Side-chain swaps in a nanobody against a PepSY domain-containing protein

The nanobody covers a surface made of a helix, a neighbouring strand and nearby loops on a PepSY domain-containing protein from Hyphomicrobiales. The patch is rich in aspartates, with arginines and a pair of tyrosines among them.

Target sequence: MPRFASIAAAAALILASPAFAQSSDPAWLDRLADQLADQEGCTVDYYVNIREGELAGRKTFEARAQCRDGRQFDAALTEPETVFTIRECGVQVC

Starting nanobody: AVQLQASGGGFVQPGGSLRLSCAASGFTFDESIMNWFRQAPGKEREFVSEITGRSGVTYYADSVKGRFTISRDNSKNTVYLQMNSLRAEDTATYYCAKRLLGSGPNGVYYYWGQGTQVTVSS

Predicted starting complex, target first:
């Protein structure tokens, strides 16, 4: 009875690539970049130590942002707040 | 699915103007960082301009500052590039892109649209 277990024919429909580009970046990273541009004049190049967690039942978001101008900022947000707390990193501190 | 459709390219004389448009769909546009890049034949694709999400903060390559203006209309999910005082060296295929932010020095990626050709010639 086990002869026709071939399921390969359905895979051809996936090649249409209709879903090429579902955005996968978390929206909070874009919001943080927007806040850094507005508040600090920082164009975010990339993030380091991207972390999502929980503190006392509230979601937390943390990242260090690397600006194109060489500055770094630590950012943290605990829901339900909507504005990140931002601290500029010194050479010896962060 | 992310879709970016650039339009408005064409032939123009030096000193002329063009306005490029890029219609976007498939993502939360008003939160997204949007870019223009260009690529001349035989050259690397190069950064032209960037605009942040809701804050609308703009950045430009030195070669286009004062001549090009990036803008966005979040109600129409559209980003624009107004190109003034065009020069022969502005001849390129222009691409709009949605910037993705990520981890690490090489964690920045883009979703690319189809390009639109700009040709500046006498």
């Amino acid at each position: 009875m086990p002869r026709f277990a071939s399921i390969a024919a359905a895979a051809a429909l996936i090649l249409a690539s209709p879903a090429f580009a579902q955005s996968s970046d978390p929206a909070w990273l874009d919001r943080l970049a927007d806040q850094l541009a507005d508040q600090e004049g920082c164009t975010v190049d990339y993030y380091v130590n991207i972390r999502e967690g929980e503190l006392a039942g509230r979601k937390t978001f943390e990242a260090r942002a690397q600006c194109r101008d060489g500055r770094q900022f630590d950012a943290a947000l605990t829901e339900p707040e909507t504005v990140f707390t931002i601290r500029e990193c010194g050479v010896q501190v962060c | 699915a992310v879709q970016l459709q650039a339009s408005g390219g064409g032939f123009v004389q030096p000193g002329g103007s063009l306005r490029l448009s890029c219609a976007a769909s498939g993502f939360t546009f008003d939160e997204s960082i949007m870019n223009w890049f260009r690529q001349a034949p035989g050259k690397e694709r190069e950064f032209v301009s960037e605009i942040t999400g809701r804050s609308g903060v703009t950045y430009y390559a030195d070669s286009v500052k004062g001549r090009f203006t990036i803008s966005r209309d979040n109600s129409k999910n559209t980003v624009y590039l107004q190109m003034n005082s065009l020069r022969a060296e502005d001849t390129a295929t222009y691409y709009c892109a949605k910037r993705l932010l990520g981890s690490g020095p090489n964690g920045v990626y883009y979703y690319w649209g189809q390009g639109t050709q700009v040709t500046v010639s006498s």

In the starting design, CDR2 meets the target's helix at D34 and A37 and reaches T43 and R68 in the loops. CDR3 runs along target V44 to Y47 and also contacts D25. Numbering is sequential along each chain and follows no antibody scheme. All structures here are computed, and each effect comes from a model's assessment of the interface, not from measurement.

1. As a result of G53L in the binder's CDR2, predicted affinity decreases. G53 only grazes D34 on the target's helix, and the leucine mutant cannot be placed reliably on the target. There may be too little room here for a large side chain. The starting design remains the current lead.

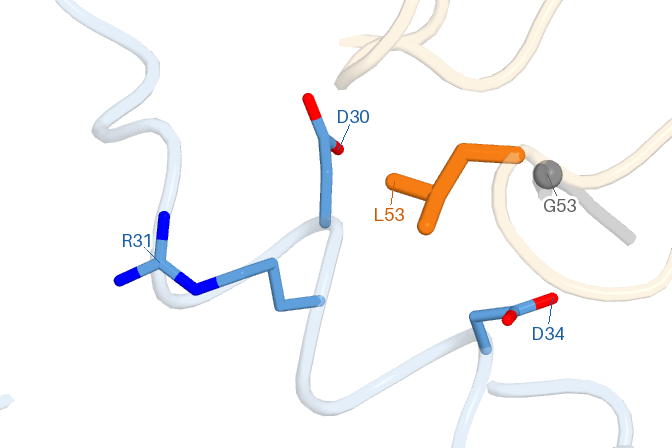
G53L beside target D30, R31 and D34, with the old side chain in gray, the new one in orange and target residues in blue. Here and below, any dashes link polar atoms that lie close in one sampled model; only those that persist from model to model count as bonds in the text.

2. Pairing R99Y with G102D in CDR3 is predicted to disfavor binding. In the current lead, R99 hydrogen bonds to the backbone of target V44 and D45, while G102 pairs backbone to backbone with target Y47. The mutant has no dependable pose. Either swap could disturb the loop's fit along the strand, and neither is kept.

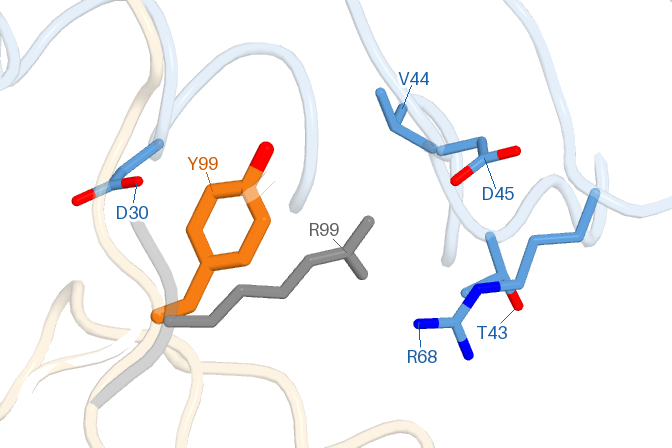
R99Y, laid onto the earlier pose, near target V44, D45 and R68.

3. The modelled affinity of the R99G and L101I mutant sinks below that of the current lead. Glycine removes the side chain that reaches the target's backbone, and isoleucine reshapes the one resting against target Y47. The new contacts are uncertain, and the two CDR3 swaps cannot be judged separately. Both are dropped.

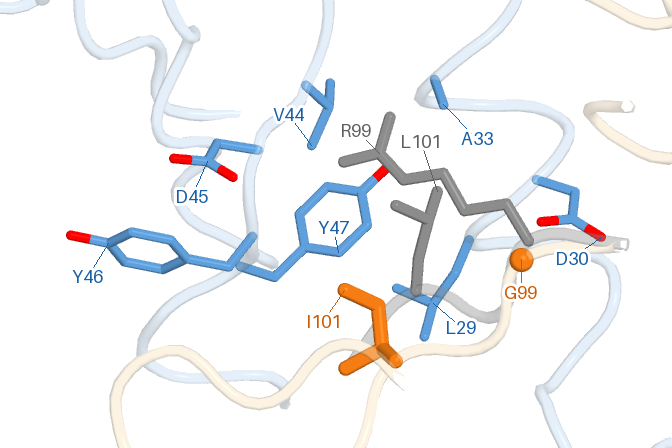
R99G and L101I, laid onto the earlier pose, near target V44, D45 and Y47.

4. Against the target, the L101E and P105V mutant is predicted to perform worse than the current lead. Binder L101 and P105 lie against the strand's Y47 and Y46, respectively. A charge at the first position or loss of the rigid ring at the second could spoil this nonpolar packing, though no reliable pose emerges to show it. The lead is unchanged.

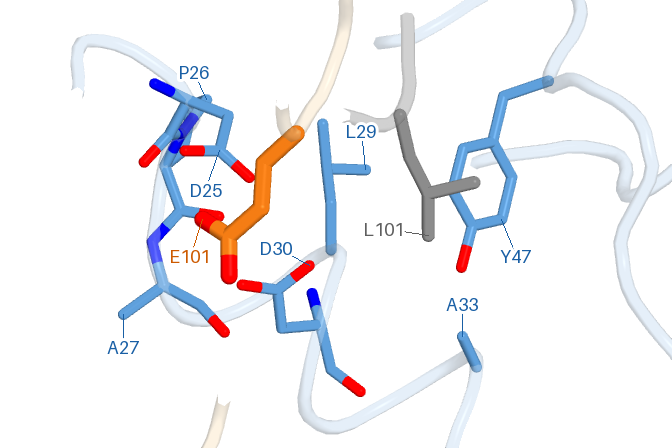
L101E, laid onto the earlier pose, near target D25, L29 and Y47.

5. The T52R and R54Q mutant is set against the current lead, and its computed binding is inferior. In CDR2, T52 hydrogen bonds to target D34, which R54 only brushes. Arginine might suit an aspartate in charge yet be too bulky for the threonine's place. That is an inference, since two residues change and the mutant's placement is unresolved. Neither swap is retained.

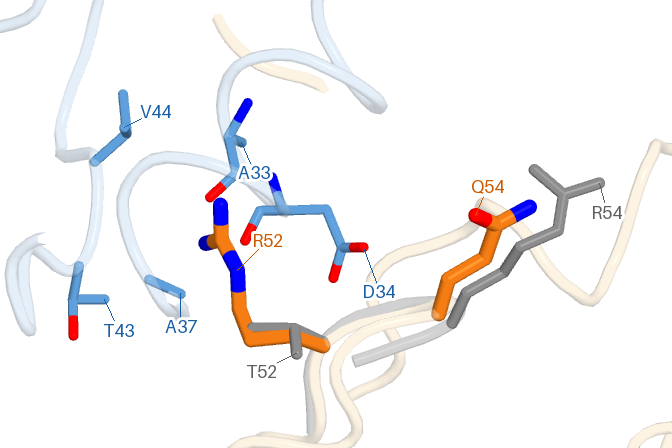
T52R and R54Q, laid onto the earlier pose, near target D34, A37 and T43.

6. Consider V57R in CDR2. It greatly helps predicted binding. Valine rests on target A37, whereas arginine lies against G41 in the loop beyond the helix, and the binder shifts. Binder E31 now touches target D30, S32 hydrogen bonds to that same aspartate, and R54 forms a salt bridge with target D34. Binder T52 and S55 give up their hydrogen bonds to D34. Because R57 makes no salt bridge itself, the benefit may come from this reseating along the helix. The mutant becomes the current lead.

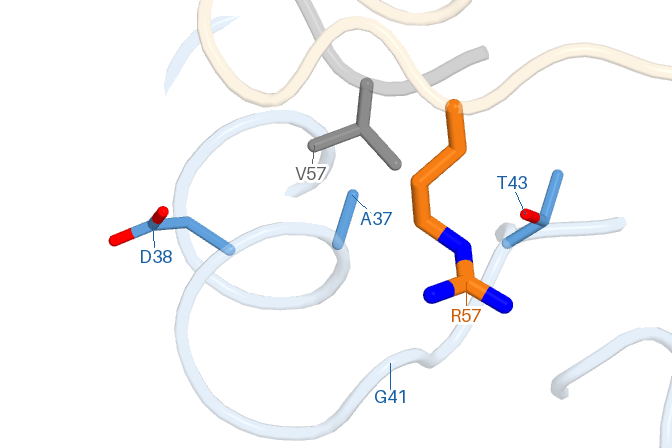
V57R with target A37, D38, G41 and T43.

7. As a result of E31K in CDR1, expected affinity decreases sharply. Lysine still lies against target D30, R31 and D34, but the glutamate's salt bridge to R31 is gone, as is the bridge from binder R54 to D34. New contacts from binder R99 to target D45 and from binder Y111 to target S23 do not compensate. A positive charge beside R31 is a plausible cause, even on this largely acidic helix. The swap is discarded.

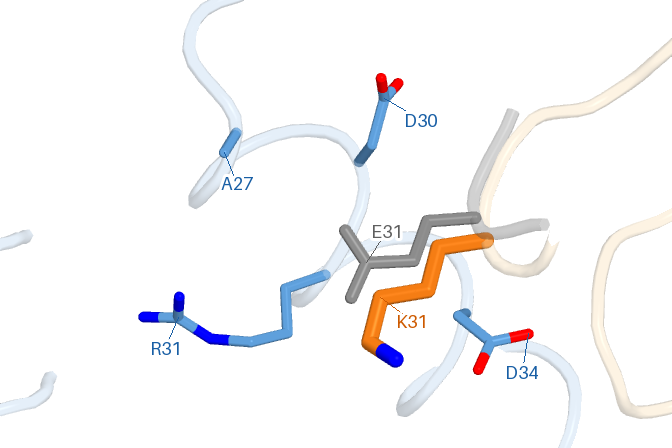
E31K with target D30, R31 and D34.

8. G53K within CDR2 strongly disfavors binding in the model. The glycine still makes only glancing contact with target D34, and the mutant finds no convincing pose. Lysine's charge should suit the nearby aspartates, so its failure alongside leucine's suggests a need for glycine's small size or backbone freedom. G53 stays.

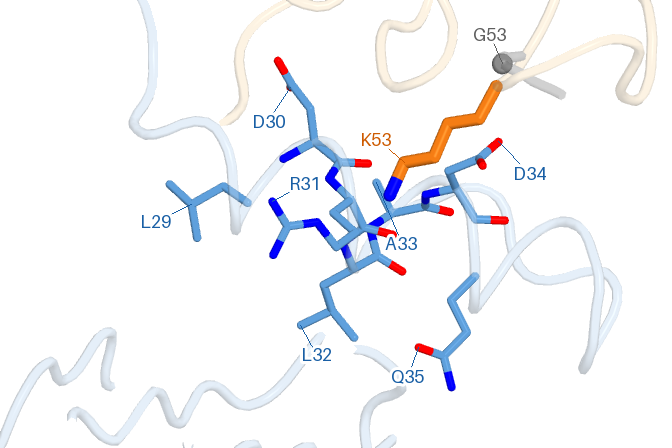
G53K, laid onto the earlier pose, beside target residues L29 to Q35.

9. The predicted affinity of the L101Y and G102D mutant falls below that of the current lead. In the lead, both CDR3 positions hydrogen bond through their backbones to target D25, and L101 rests on target Y47. The mutant docks differently: Y101 meets target Q35, D38 and Q39, hydrogen bonding to D38, while D102 has no stable partner. Tyrosine's bulk or repulsion between D102 and D25 could displace the loop. The pair is set aside.

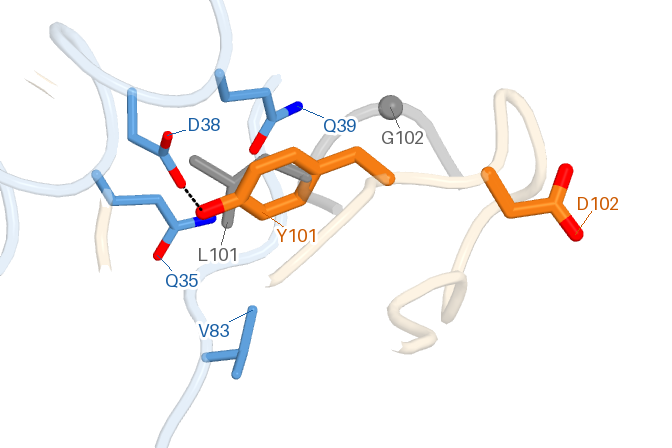
L101Y and G102D near target Q35, D38 and Q39, with the old binder laid onto the new pose.

10. The S55L and R99F mutant is expected to perform far worse than the current lead. Binder S55 sits against target A37, where leucine may be crowded. Phenylalanine cannot reproduce the side-chain hydrogen bonds from R99 to the backbone of target V44 and D45. No trustworthy complex is obtained, and either swap could be responsible, so both are left behind.

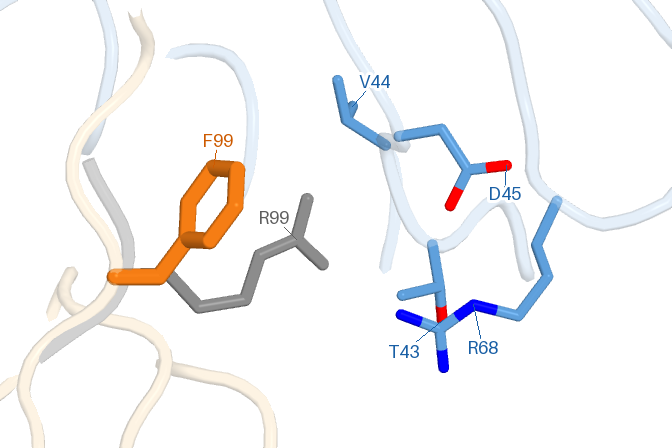
R99F, laid onto the earlier pose, near target V44, D45 and R68.

11. When the G104L mutant is compared with the current lead, its predicted binding is inferior. This CDR3 glycine now only skims target Y46 and Y47, and leucine scarcely reaches target A12 in a shifted pose. Binder G53 and S55 gain hydrogen bonds to target D34, but binder R54 loses its salt bridge there, and packing against target A37 and T43 is reduced. Glycine may matter through the loop shape it allows, and it is retained.

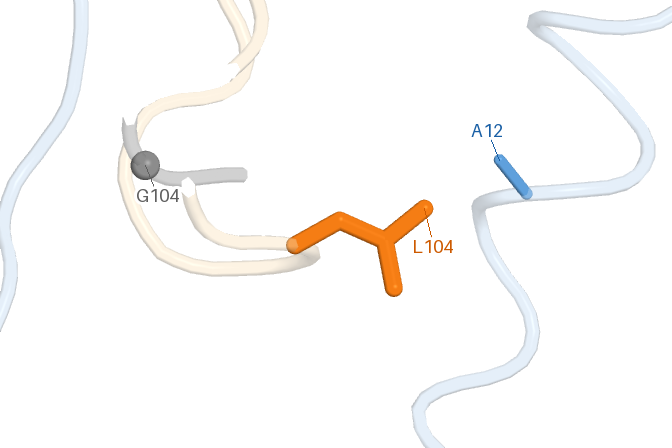
G104L near target A12, with the old binder laid onto the new pose.

12. Take E31V in CDR1 together with R99K in CDR3. The pair helps predicted binding by a large margin. V31 keeps the packing against target D30, R31 and D34 without the salt bridge to R31, so that bridge appears dispensable. K99 keeps a hydrogen bond to the backbone of target V44, and both packs against and forms a salt bridge with D45. Binder L101 and V108 gain contact with target V44 and D45, respectively, while binder L100 draws away from target D25. A closer fit along the strand may explain the gain, but neither swap can be credited alone. Both enter the current lead.

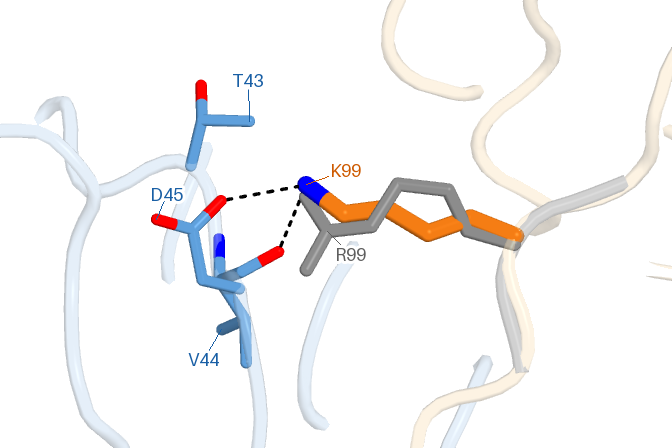
R99K near target T43, V44 and D45, with the old binder laid onto the new pose.

13. With L100P and L101Y in CDR3, computed affinity decreases steeply. L100 has little contact with the target, but L101 nestles against target V44 and Y47 and hydrogen bonds through its backbone to D25. Proline could distort this stretch of backbone, or tyrosine could overfill the leucine's space. The mutant's pose is too uncertain to say, and the lead stands.

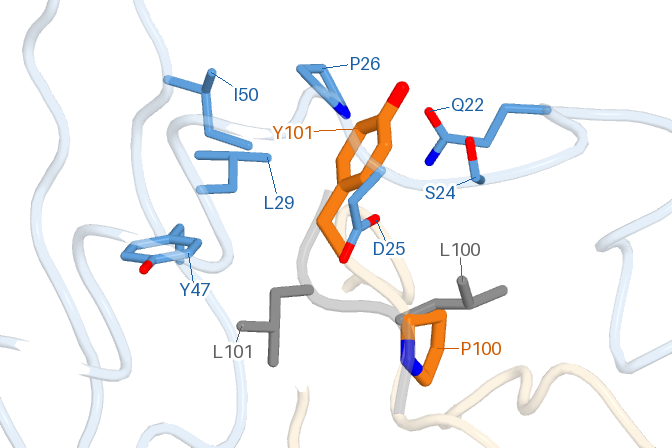
L100P and L101Y, laid onto the earlier pose, near target S24, D25 and Y47.

14. K98E within CDR3 is predicted to disfavor binding heavily. K98 forms salt bridges with both D25 and D30 of the target. Reversing its charge would replace two attractions with repulsion, a likely reason why the mutant has no well-defined placement. Lysine is kept.

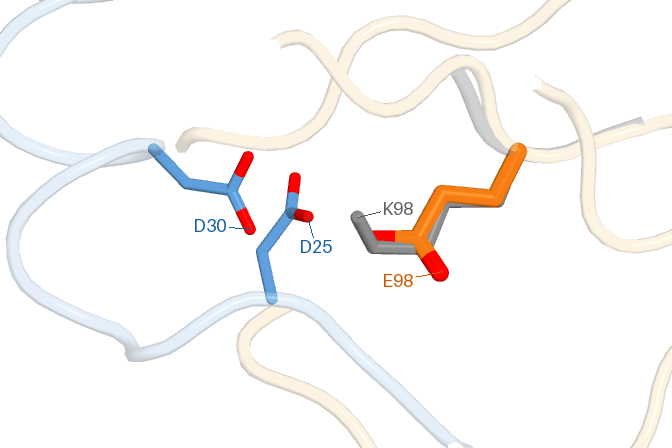
K98E, laid onto the earlier pose, with target D25 and D30.

15. The E50I mutant's expected affinity sinks far below that of the current lead. E50 in CDR2 forms a salt bridge with target R68, although it also lies near the like charge of target D45. Isoleucine hardly reaches T43 or R68, and the binder shifts. Binder L100 regains contact with target D25, but binder Y59 and V108 lose their packing on R68 and D45. The bridge seems to be worth more than relief from the nearby repulsion, and E50 stays.

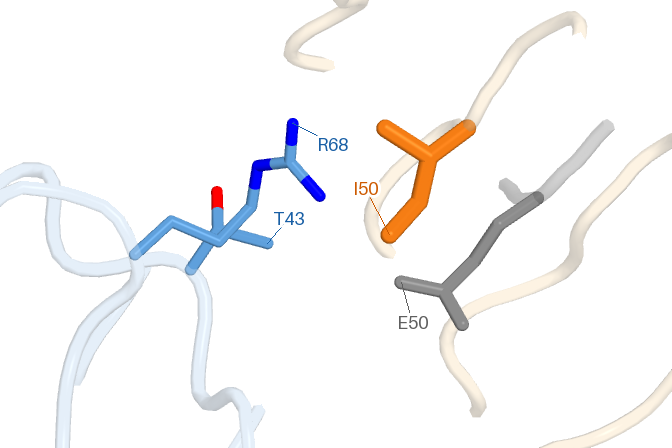
E50I with target T43 and R68.

16. Against the target, the S55R mutant performs worse than the current lead in the prediction. The small CDR2 serine fits against target A37, whereas arginine extends to D38, lying against it and hydrogen bonding to its backbone. These contacts do not readily explain the loss. The swap is not carried forward.

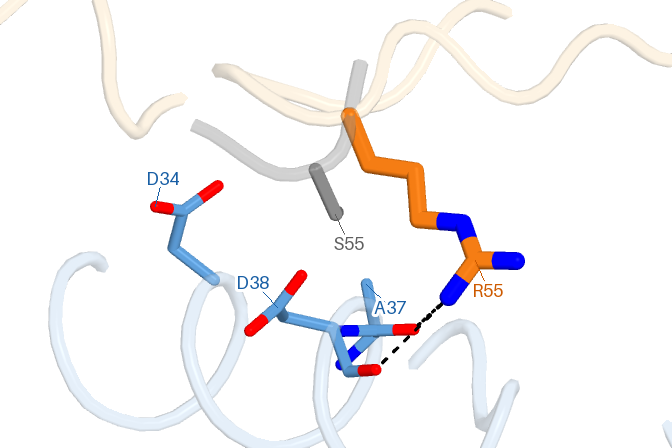
S55R with target D34, A37 and D38.

The best design overall is mutant 12, which carries E31V, V57R and R99K. It is predicted to bind far better than the starting nanobody, and its interface is modelled with confidence.

Final sequence: AVQLQASGGGFVQPGGSLRLSCAASGFTFDVSIMNWFRQAPGKEREFVSEITGRSGRTYYADSVKGRFTISRDNSKNTVYLQMNSLRAEDTATYYCAKKLLGSGPNGVYYYWGQGTQVTVSS

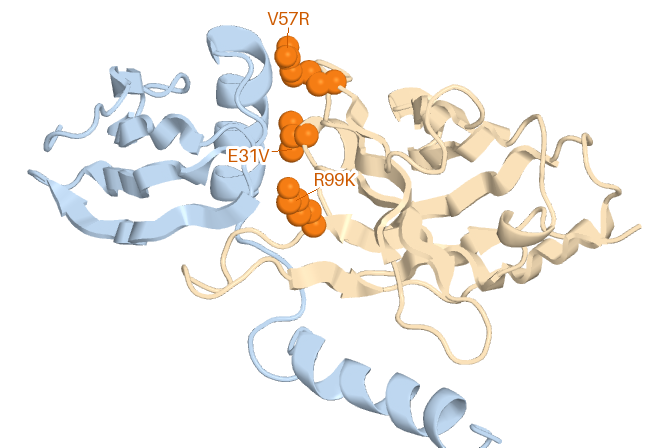
The final complex, with the target in pale blue, the binder in pale orange and the side chains from E31V, V57R and R99K as orange spheres.

For this target, the predictions favor charges matched to their immediate neighbours. Binder K98 pairs with target D25 and D30, binder K99 with target D45, and binder E50 with target R68. Along the helix, they favor the seating that comes with arginine at binder position 57, in which V31, S32 and R54 meet the target's D30 to D34 stretch. The evidence for V31 and K99 applies to the two together. Along the strand, the preferred design sets the nonpolar binder residues L101 and P105 against the target's tyrosines, although those positions are only ever changed alongside another.

The predictions also favor keeping binder G53, S55 and G104 small. They argue against reversing the charge at 98, replacing the glutamate at 50 with a nonpolar residue, or placing lysine at 31 beside the target's R31. On the weaker evidence of paired swaps, they also discourage glycine or an aromatic residue at 99, tyrosine at 101 and aspartate at 102. Although the surface is acidic, added positive charge is expected to help only where the side chain fits its surroundings.